# Antibody Fv variants against a bacterial plasmid maintenance system killer protein

Target, plasmid maintenance system killer protein: MIWTLADDATRDIWNGVNSRAARRIPKELWPIVRRKMDQIDAVTRLDDLRVPPGNRLHALTGDLAGQHAVRVNDQYRIVFRFEGSDAFDVRCTDYH

Starting Fv, numbered sequentially along each chain: VH: EVQLVESGGGLVKPGGSLRLSCAASGFNFGTYHMHWVRQTPEKRLEWVATINRGGSYTYFPDSVKGRFTISRDNAKNSLYLQMNSLRAEDTAVYYCARLDIVSVPNSDNAMDVWGQGTTVTVSS VL: DIVMTQTPLSLSVTPGQPASISCKSSQRLVNKIGNTFLNWYLQKPGQSPQLLIYYVSNRASGVPDRFSGSGSGTDFTLKISRVEAEDVGVYYCMQTLKRPLTFGGGTKVEIK

Structure prediction before any mutation:
């Protein structure tokens, strides 16, 4: 279950709010972002996010060690920490 | 105004069943996770059930797991608690509460709005 | 289960004087990111609980600034700088880090 969100853009996209913050992410991606967030919200175990394989669930390294990502497209991903059955600091961000 | 109103409480014998309802108004109900919390006659607060905003994730403490079911109808702005195999220790005032993950980042996980409560008495 | 222990069980306070309530958890309430999942509620006589403080120290909307929360790790404090008659009720701390979500046993605050 999503327990916390990291920024206004991710919150507004998930809640269907068309704000300036939400528009930092391309509007055509908003349905995909919401669907991926709904998947993160629904799972009880991190490994459940390996399905569908297009999620490309993986652990992050370096400064982002301890976090995980699911793919939105070639440019954007959803990053989060997962502990117990909950996701924390969930955010949609571009690749750096 | 933001409001939650519980109903369906009453007197029931051990082993009986009750269905509680919570009517939400004044906010976008479908964007909030919801909980049921009960207050015992000793004034202790106990979390009883969680449901996520989409209704796909539910969670219960061991004390009620397998006996209680939580559900929601976002089209009707309504939350439900089905209580089966009731025991004397289930006697309490039952509150529905919303979890705030909507207002701002990092304000999440607080039960910011509670209903007035509905009383359940389990007695032979 | 994370056990939440409140002290004192009751307080009798002269109006205008400060009050302090302790809440101790059996486990640290900080997650890996550094957020601390400790909230405070007030239940006034005949009412349902109302949120006072979230994330240890943040006042909920409409809560007067005479209420302040502090603490870290397992030790938390709610302070009322100048108790008023409307502050009478039972105060509960709550952790939301791990399921089952758990409350403290409550601290009753009265005016003497």
């Amino acid at each position: 279950m999503i327990w916390t969100l990291a920024d206004d853009a991710t919150r507004d996209i998930w809640n269907g709010v068309n704000s300036r913050a939400a528009r930092r992410i391309p509007k055509e991606l908003w349905p995909i972002v919401r669907r991926k967030m709904d998947q993160i919200d629904a799972v009880t175990r991190l490994d459940d996010l390996r399905v569908p394989p297009g999620n490309r669930l993986h652990a992050l390294t370096g400064d982002l060690a301890g976090q995980h990502a699911v793919r939105v497209n070639d440019q954007y991903r959803i990053v989060f920490r997962f502990e117990g059955s909950d996701a924390f600091d969930v955010r949609c961000t571009d690749y750096h | 105004e933001v409001q939650l109103v519980e109903s369906g409480g009453g007197l029931v014998k051990p082993g009986g069943s009750l269905r509680l309802s919570c009517a939400a108004s004044g906010f976008n109900f479908g964007t909030y996770h919801m909980h049921w919390v009960r207050q015992t006659p000793e004034k202790r607060l106990e979390w009883v059930a969680t449901i996520n905003r989409g209704g796909s994730y539910t969670y219960f403490p061991d004390s009620v797991k397998g006996r209680f079911t939580i559900s929601r109808d976002n089209a009707k702005n309504s939350l439900y608690l089905q209580m089966n195999s009731l025991r004397a220790e289930d006697t309490a005032v039952y509150y529905c509460a919303r979890l705030d993950i909507v207002s701002v980042p990092n304000s999440d996980n607080a039960m910011d709005v509670w209903g007035q409560g509905t009383t359940v008495t389990v007695s032979s | 289960d994370i056990v939440m222990t409140q002290t004192p069980l009751s307080l009798s306070v002269t109006p205008g004087q400060p009050a302090s309530i302790s809440c101790k958890s059996s486990q640290r309430l900080v997650n890996k990111i550094g957020n601390t999942f400790l909230n405070w509620y007030l239940q006034k006589p005949g009412q349902s609980p109302q949120l006072l403080i979230y994330y240890v120290s943040n006042r909920a909307s409409g809560v007067p600034d005479r209420f302040s929360g502090s603490g870290s790790g397992t030790d938390f404090t709610l302070k009322i700088s100048r108790v008023e008659a409307e502050d009478v009720g039972v105060y509960y701390c709550m952790q939301t880090l791990k399921r089952p979500l758990t409350f403290g046993g409550g601290t009753k605050v009265e005016i003497k």

All structures and outcomes here are computed predictions rather than measurements, and real binding may differ.

## Around the target's N-terminus

The first design carries VH H33W, and its predicted binding strength shrinks sharply relative to the start. In the starting complex, VH H33 of CDR-H1 rests against target M1 and hydrogen-bonds to the backbone of target I2. The tryptophan variant cannot be placed reliably on the target, so its contacts are unknown. The larger ring may be unable to reproduce histidine's hydrogen-bond geometry. The start remains the running best.

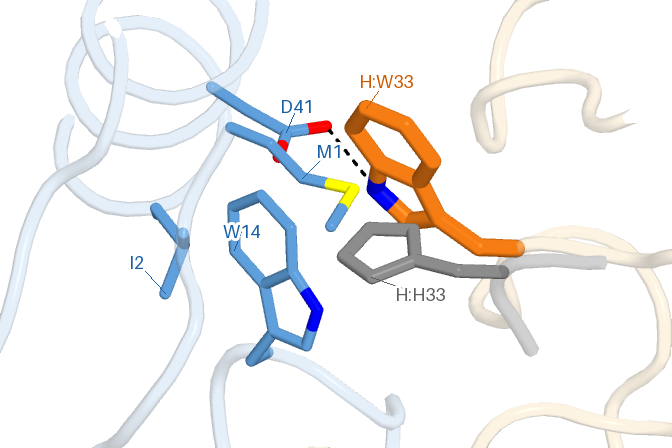
VH H33W, with the old side chain in gray, the new one in orange and target M1, I2, W14 and D41 in blue. Only one of the repeated predictions is pictured each time, with dashes for its possible hydrogen bonds; the discussion ignores those that don't recur across predictions.

Swap in VL R99T and the Fv ends up a weaker binder in the prediction. This CDR-L3 arginine forms a salt bridge with target D86 and a hydrogen bond with target S85. Threonine, short and neutral, makes neither and lies against target W3 instead. That contact apparently does not make up for the lost polar pairings, and the arginine stays.

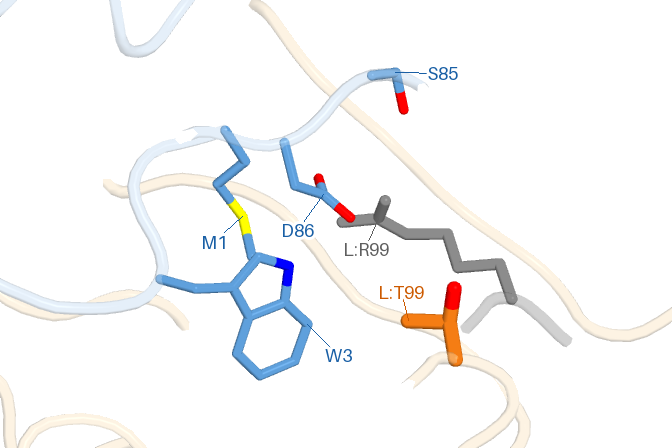
VL R99T with target M1, W3, S85 and D86.

In CDR-H2, VH N52Y greatly lowers predicted binding. The asparagine sits against target M1 and D41 and hydrogen-bonds to both the side chain and the backbone of D41. The tyrosine variant gives no trustworthy complex to inspect. A bulky ring is probably a poor substitute for a compact amide that meets two partners at close range, and the mutation is dropped.

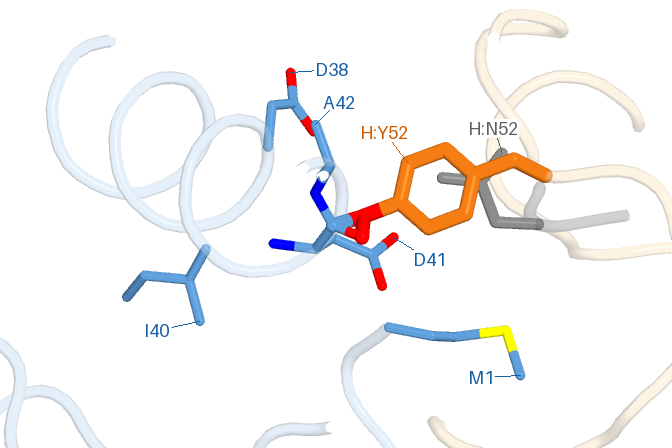
VH N52Y with target M1, D38, I40, D41 and A42.

For the VH H33E variant, modelled binding strength falls steeply. Glutamate touches target M1 and W3 but loses histidine's hydrogen bond to the target I2 backbone. Elsewhere, VH R53 gains a salt bridge with target D38, VH I101 meets target L5, and VH S103 hydrogen-bonds to target D8, yet these do not compensate. As with tryptophan, the likely lesson is that histidine's particular fit is hard to replace. The start is still the running best.

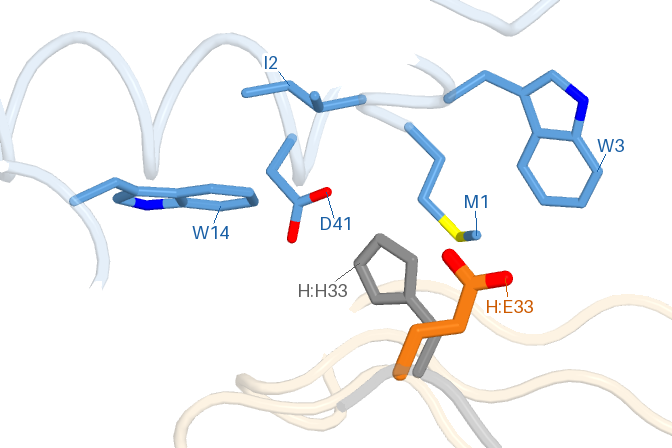
VH H33E with target M1, I2, W3, W14 and D41.

With VH N52K, the Fv is predicted to be a far weaker binder. A positive charge might seem suited to target D41, but the variant's placement is too uncertain to show any such pairing. Lysine is long and flexible and, like tyrosine, presumably cannot reproduce the short amide's hydrogen bonds to that aspartate. VH N52 is retained.

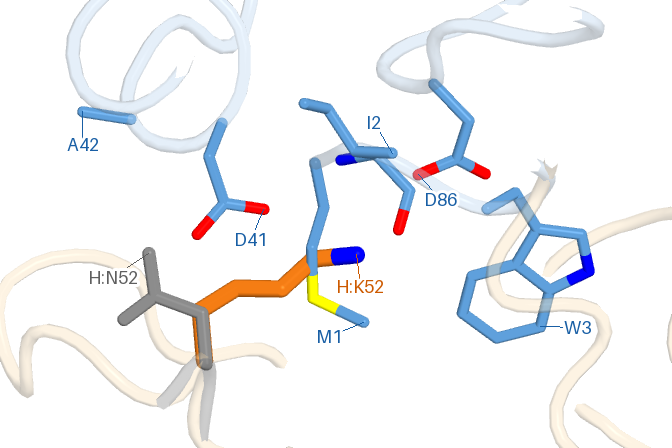
VH N52K, laid onto the earlier design's pose, with target M1, I2, W3, D41, A42 and D86.

## CDR-H1 at target N15

Here VH T31N raises predicted binding. Threonine simply rests against target N15, whereas asparagine keeps that contact and adds a hydrogen bond to the N15 backbone. CDR-H3 also gains contacts: VH I101 meets target L5, and VH S103 touches target D7 and hydrogen-bonds to target D8. The benefit could come from the amide, from these more distant adjustments or from removing threonine, and this design cannot separate them. It becomes the running best.

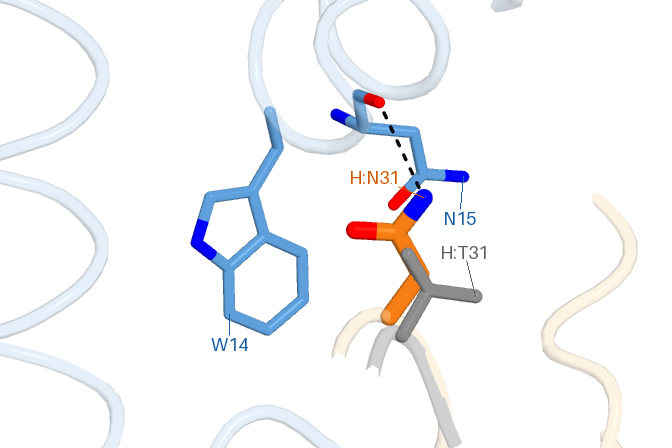
VH T31N with target W14 and N15.

## CDR-H2 and CDR-L1

For VH Y57N + VL I33E, computed binding strength grows. In CDR-H2, VH Y57 lies against target M1, T44 and S85 and hydrogen-bonds to S85. The smaller asparagine instead touches target A42 and hydrogen-bonds to the backbone of target D41 and A42. In CDR-L1, VL I33 sits against target R81 and D89. Glutamate keeps both contacts and adds a salt bridge to R81, although it also brings its negative charge near D89.

There are other possible costs. VL K32 now lies near the similarly charged target R81, VH S103 loses target D7 and D8, and VL F37 loses target F88. The new polar bonds plausibly outweigh these, but neither mutation can be credited alone. Both are carried forward with VH T31N as the running best.

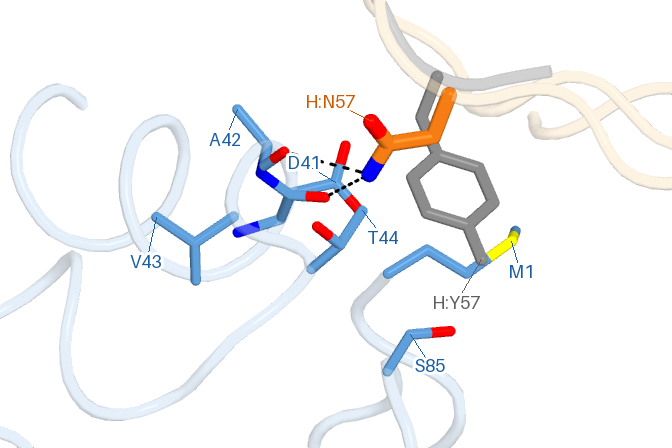
VH Y57N with target M1, D41, A42, V43, T44 and S85.

## CDR-H3, CDR-L3 and CDR-H1 near target W3, R11 and N15

The pair VH V102H + VL L101M keeps predicted binding about steady. VH V102 in CDR-H3 only grazes target R11 and N15. Histidine settles against R11, bonds to it through its own backbone and also hydrogen-bonds to N15. In CDR-L3, methionine covers target W3 as leucine does. VH Y59 and VH V104 gain contacts with target S85 and D7, respectively. The contacts do not explain why a fuller interface brings no gain, and neither mutation is kept.

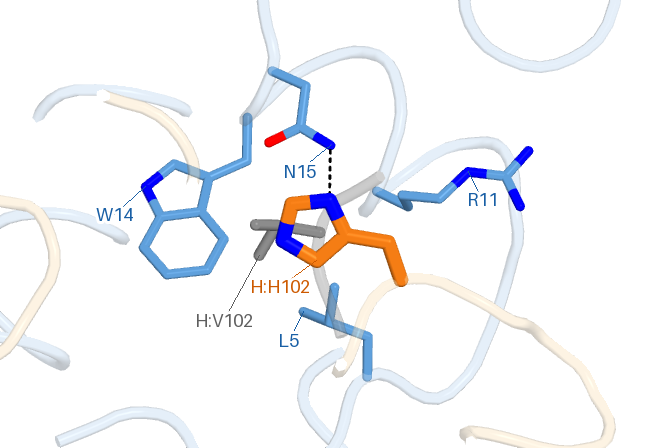
VH V102H with target L5, R11, W14 and N15.

For the VH N31V variant, the expected strength of binding persists. Valine still touches target N15, but its hydrocarbon side chain cannot make the hydrogen bond to that residue's backbone. VH S107 picks up a contact with target T4. The hydrogen bond therefore seems dispensable in this background, though the running best keeps asparagine.

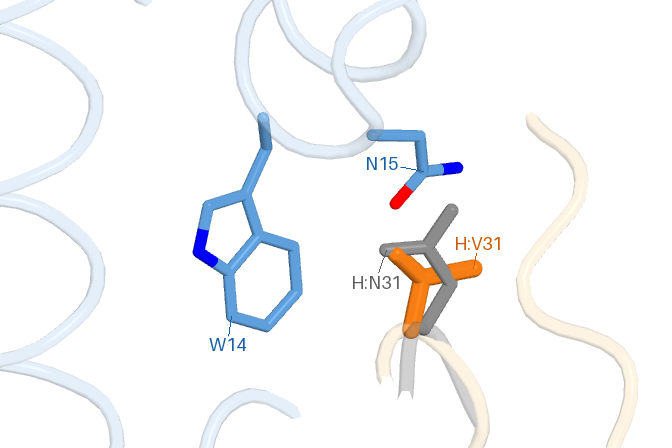
VH N31V with target W14 and N15.

Swap in VH N31I + VH V104K and the Fv is predicted to bind much like the running best. Isoleucine behaves as valine does at VH 31, touching target N15 without the hydrogen bond. In CDR-H3, VH V104 rests on target R11, while lysine finds no stable partner, perhaps because a positive side chain avoids the arginine. Together these losses appear to cost little. The pair is not carried forward.

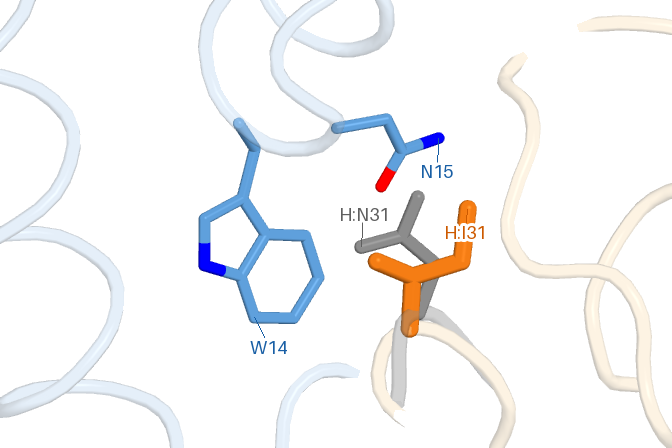
VH N31I with target W14 and N15.

Here VH L99I + VL T96F leaves modelled binding about level. VH L99 in CDR-H3 touches target W3, and the differently branched isoleucine makes no lasting target contact. VL T96 in CDR-L3 hydrogen-bonds to target W3 through its own backbone, so phenylalanine can keep the bond.

Elsewhere, VH V102 gains contacts with target I2 and L5, and VH V104 with target L5. VH N57 stops resting on target A42, and hydrogen bonds disappear from VH Y59 to target S85 and from VH N109 to the target W3 backbone. Gains and losses may roughly cancel, and the running best is unchanged.

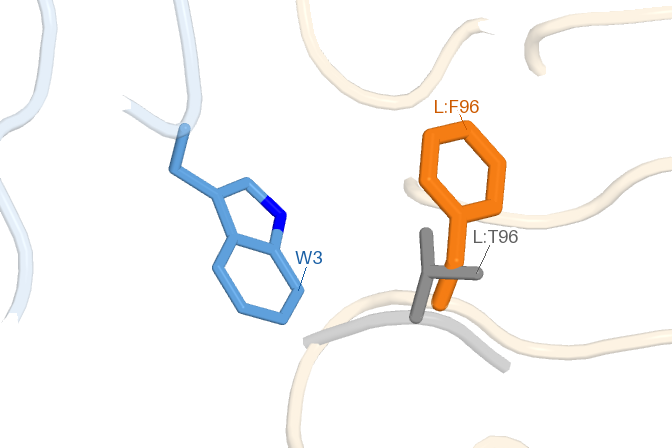
VL T96F with target W3.

Predicted binding strength also holds for VH N31L. Leucine touches target N15 without the backbone hydrogen bond, and VH V102 now rests against N15 too. Valine, isoleucine and leucine are thus all tolerated at VH 31, which suggests that nonpolar contact can serve about as well as the amide. Asparagine stays.

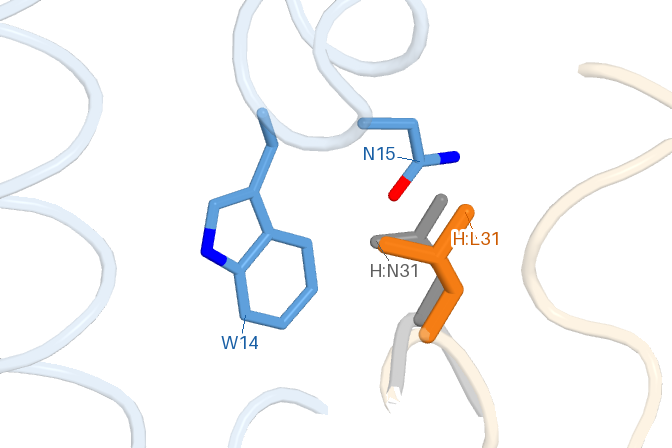
VH N31L with target W14 and N15.

## The loops around target M1 to L5, W14 and D41

With VH H33F + VL E33I, the Fv ends up a much weaker binder in the model. Phenylalanine touches target M1, I2, W14 and D41, but its ring has no nitrogen to replace histidine's hydrogen bond to the I2 backbone. Returning VL 33 to isoleucine keeps the contacts with target R81 and D89 and removes the salt bridge. VL F37 regains target F88, and VL K32 no longer holds its charge near target R81.

Either mutation may contribute to the drop. The single substitutions at VH 33 make the loss of histidine a likely cause, and wider contact does not rescue this design. Both mutations are dropped.

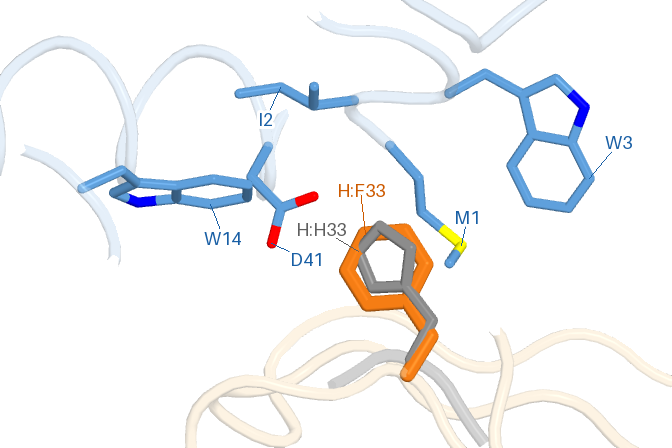
VH H33F with target M1, I2, W3, W14 and D41.

Here VH N52F + VH V102W sharply lowers predicted binding. No dependable complex emerges, so neither new ring can be assigned contacts. Phenylalanine cannot supply asparagine's side-chain hydrogen bonds to target D41, in line with the tyrosine and lysine results at VH 52. Tryptophan also adds considerable bulk where valine only brushes target R11 and N15, and its share is unknown. The running best stands.

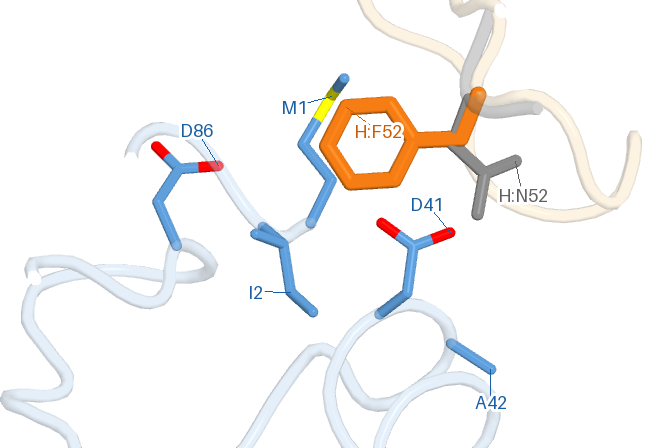
VH N52F, laid onto the earlier design's pose, with target M1, I2, D41, A42 and D86.

For VH R53G + VL F37R, computed binding strength shrinks greatly. VH R53 in CDR-H2 lies along target W14 and hydrogen-bonds to its backbone and to target N15. Glycine gives all this up and only skims target D41. In CDR-L1, VL F37 rests on target W3 and T4, while arginine touches target W3 and F88, placing a charge beside aromatic rings.

The neighbours shift as well: VH N31 leaves target N15 and bonds through its backbone to target W14, and VH H33 gains a hydrogen bond to target D41. Losing the VH arginine's hold and adding the VL charge are both plausible causes. Neither is isolated, and neither mutation is kept.

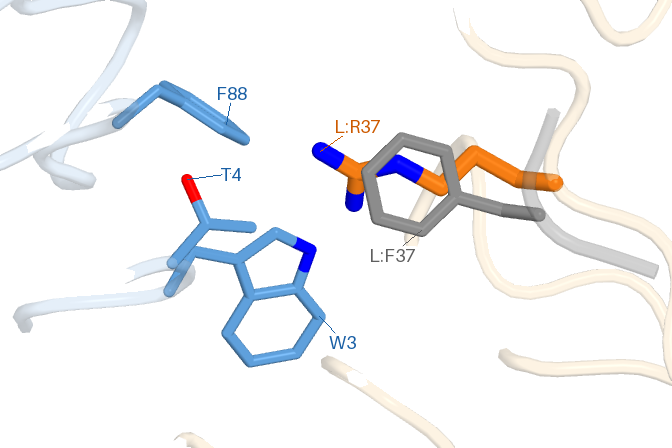
VL F37R with target W3, T4 and F88.

Swap in VH S103G + VL T96V and the Fv is expected to bind about as well as the running best. VH S103 in CDR-H3 makes only glancing contact with target R11. Glycine, which allows more backbone conformations, forms a main-chain hydrogen bond with the backbone of target L5. Valine at VL 96 preserves the bond from its backbone to target W3.

VH V102 gains target W3, and VH V104 gains target L5 and D7. Meanwhile VH L99 leaves target W3, and VH N109 and VH Y59 lose their hydrogen bonds to target W3 and S85, respectively. This looks like another even trade, and it is not adopted.

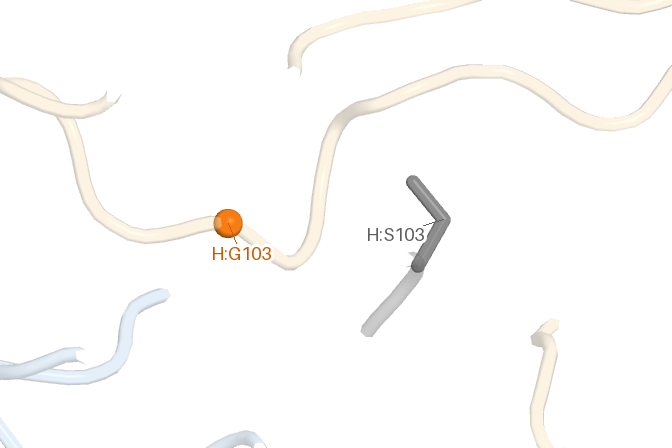
VH S103G, with the old binder laid onto the new pose and no target residue near enough to be drawn.

## The whole interface

The best design overall is VH T31N + VH Y57N + VL I33E, which is predicted to bind far more strongly than the start and has a confidently modelled interface.

Final Fv: VH: EVQLVESGGGLVKPGGSLRLSCAASGFNFGNYHMHWVRQTPEKRLEWVATINRGGSNTYFPDSVKGRFTISRDNAKNSLYLQMNSLRAEDTAVYYCARLDIVSVPNSDNAMDVWGQGTTVTVSS VL: DIVMTQTPLSLSVTPGQPASISCKSSQRLVNKEGNTFLNWYLQKPGQSPQLLIYYVSNRASGVPDRFSGSGSGTDFTLKISRVEAEDVGVYYCMQTLKRPLTFGGGTKVEIK

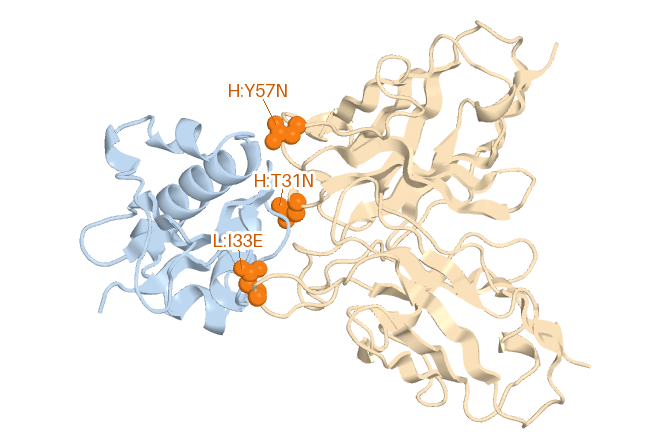
The final complex, with the target in pale blue, the Fv in pale orange and the side chains that differ from the start as orange spheres.

The predictions favor a precise polar fit around target M1, I2 and D41: histidine at VH 33 for the I2 backbone, and a compact asparagine at VH 52 for D41. They also favor arginine over threonine at VL 99, opposite target S85 and D86. Asparagine at VH 57, facing the target D41 and A42 backbone, and glutamate at VL 33, facing target R81, are supported as a pair. So are arginine at VH 53 on target W14 and N15 and phenylalanine at VL 37 on target W3.

There is more freedom at VH 31, where asparagine or an aliphatic side chain suits target N15, and at VL 96, which binds through its backbone. VH 102 to 104 accept several changes without a predicted gain. The changes to avoid are aromatic or charged replacements for VH H33 and VH N52, and the joint loss of VH R53 and VL F37. In these models, extra contacts elsewhere do not make up for disturbing those positions.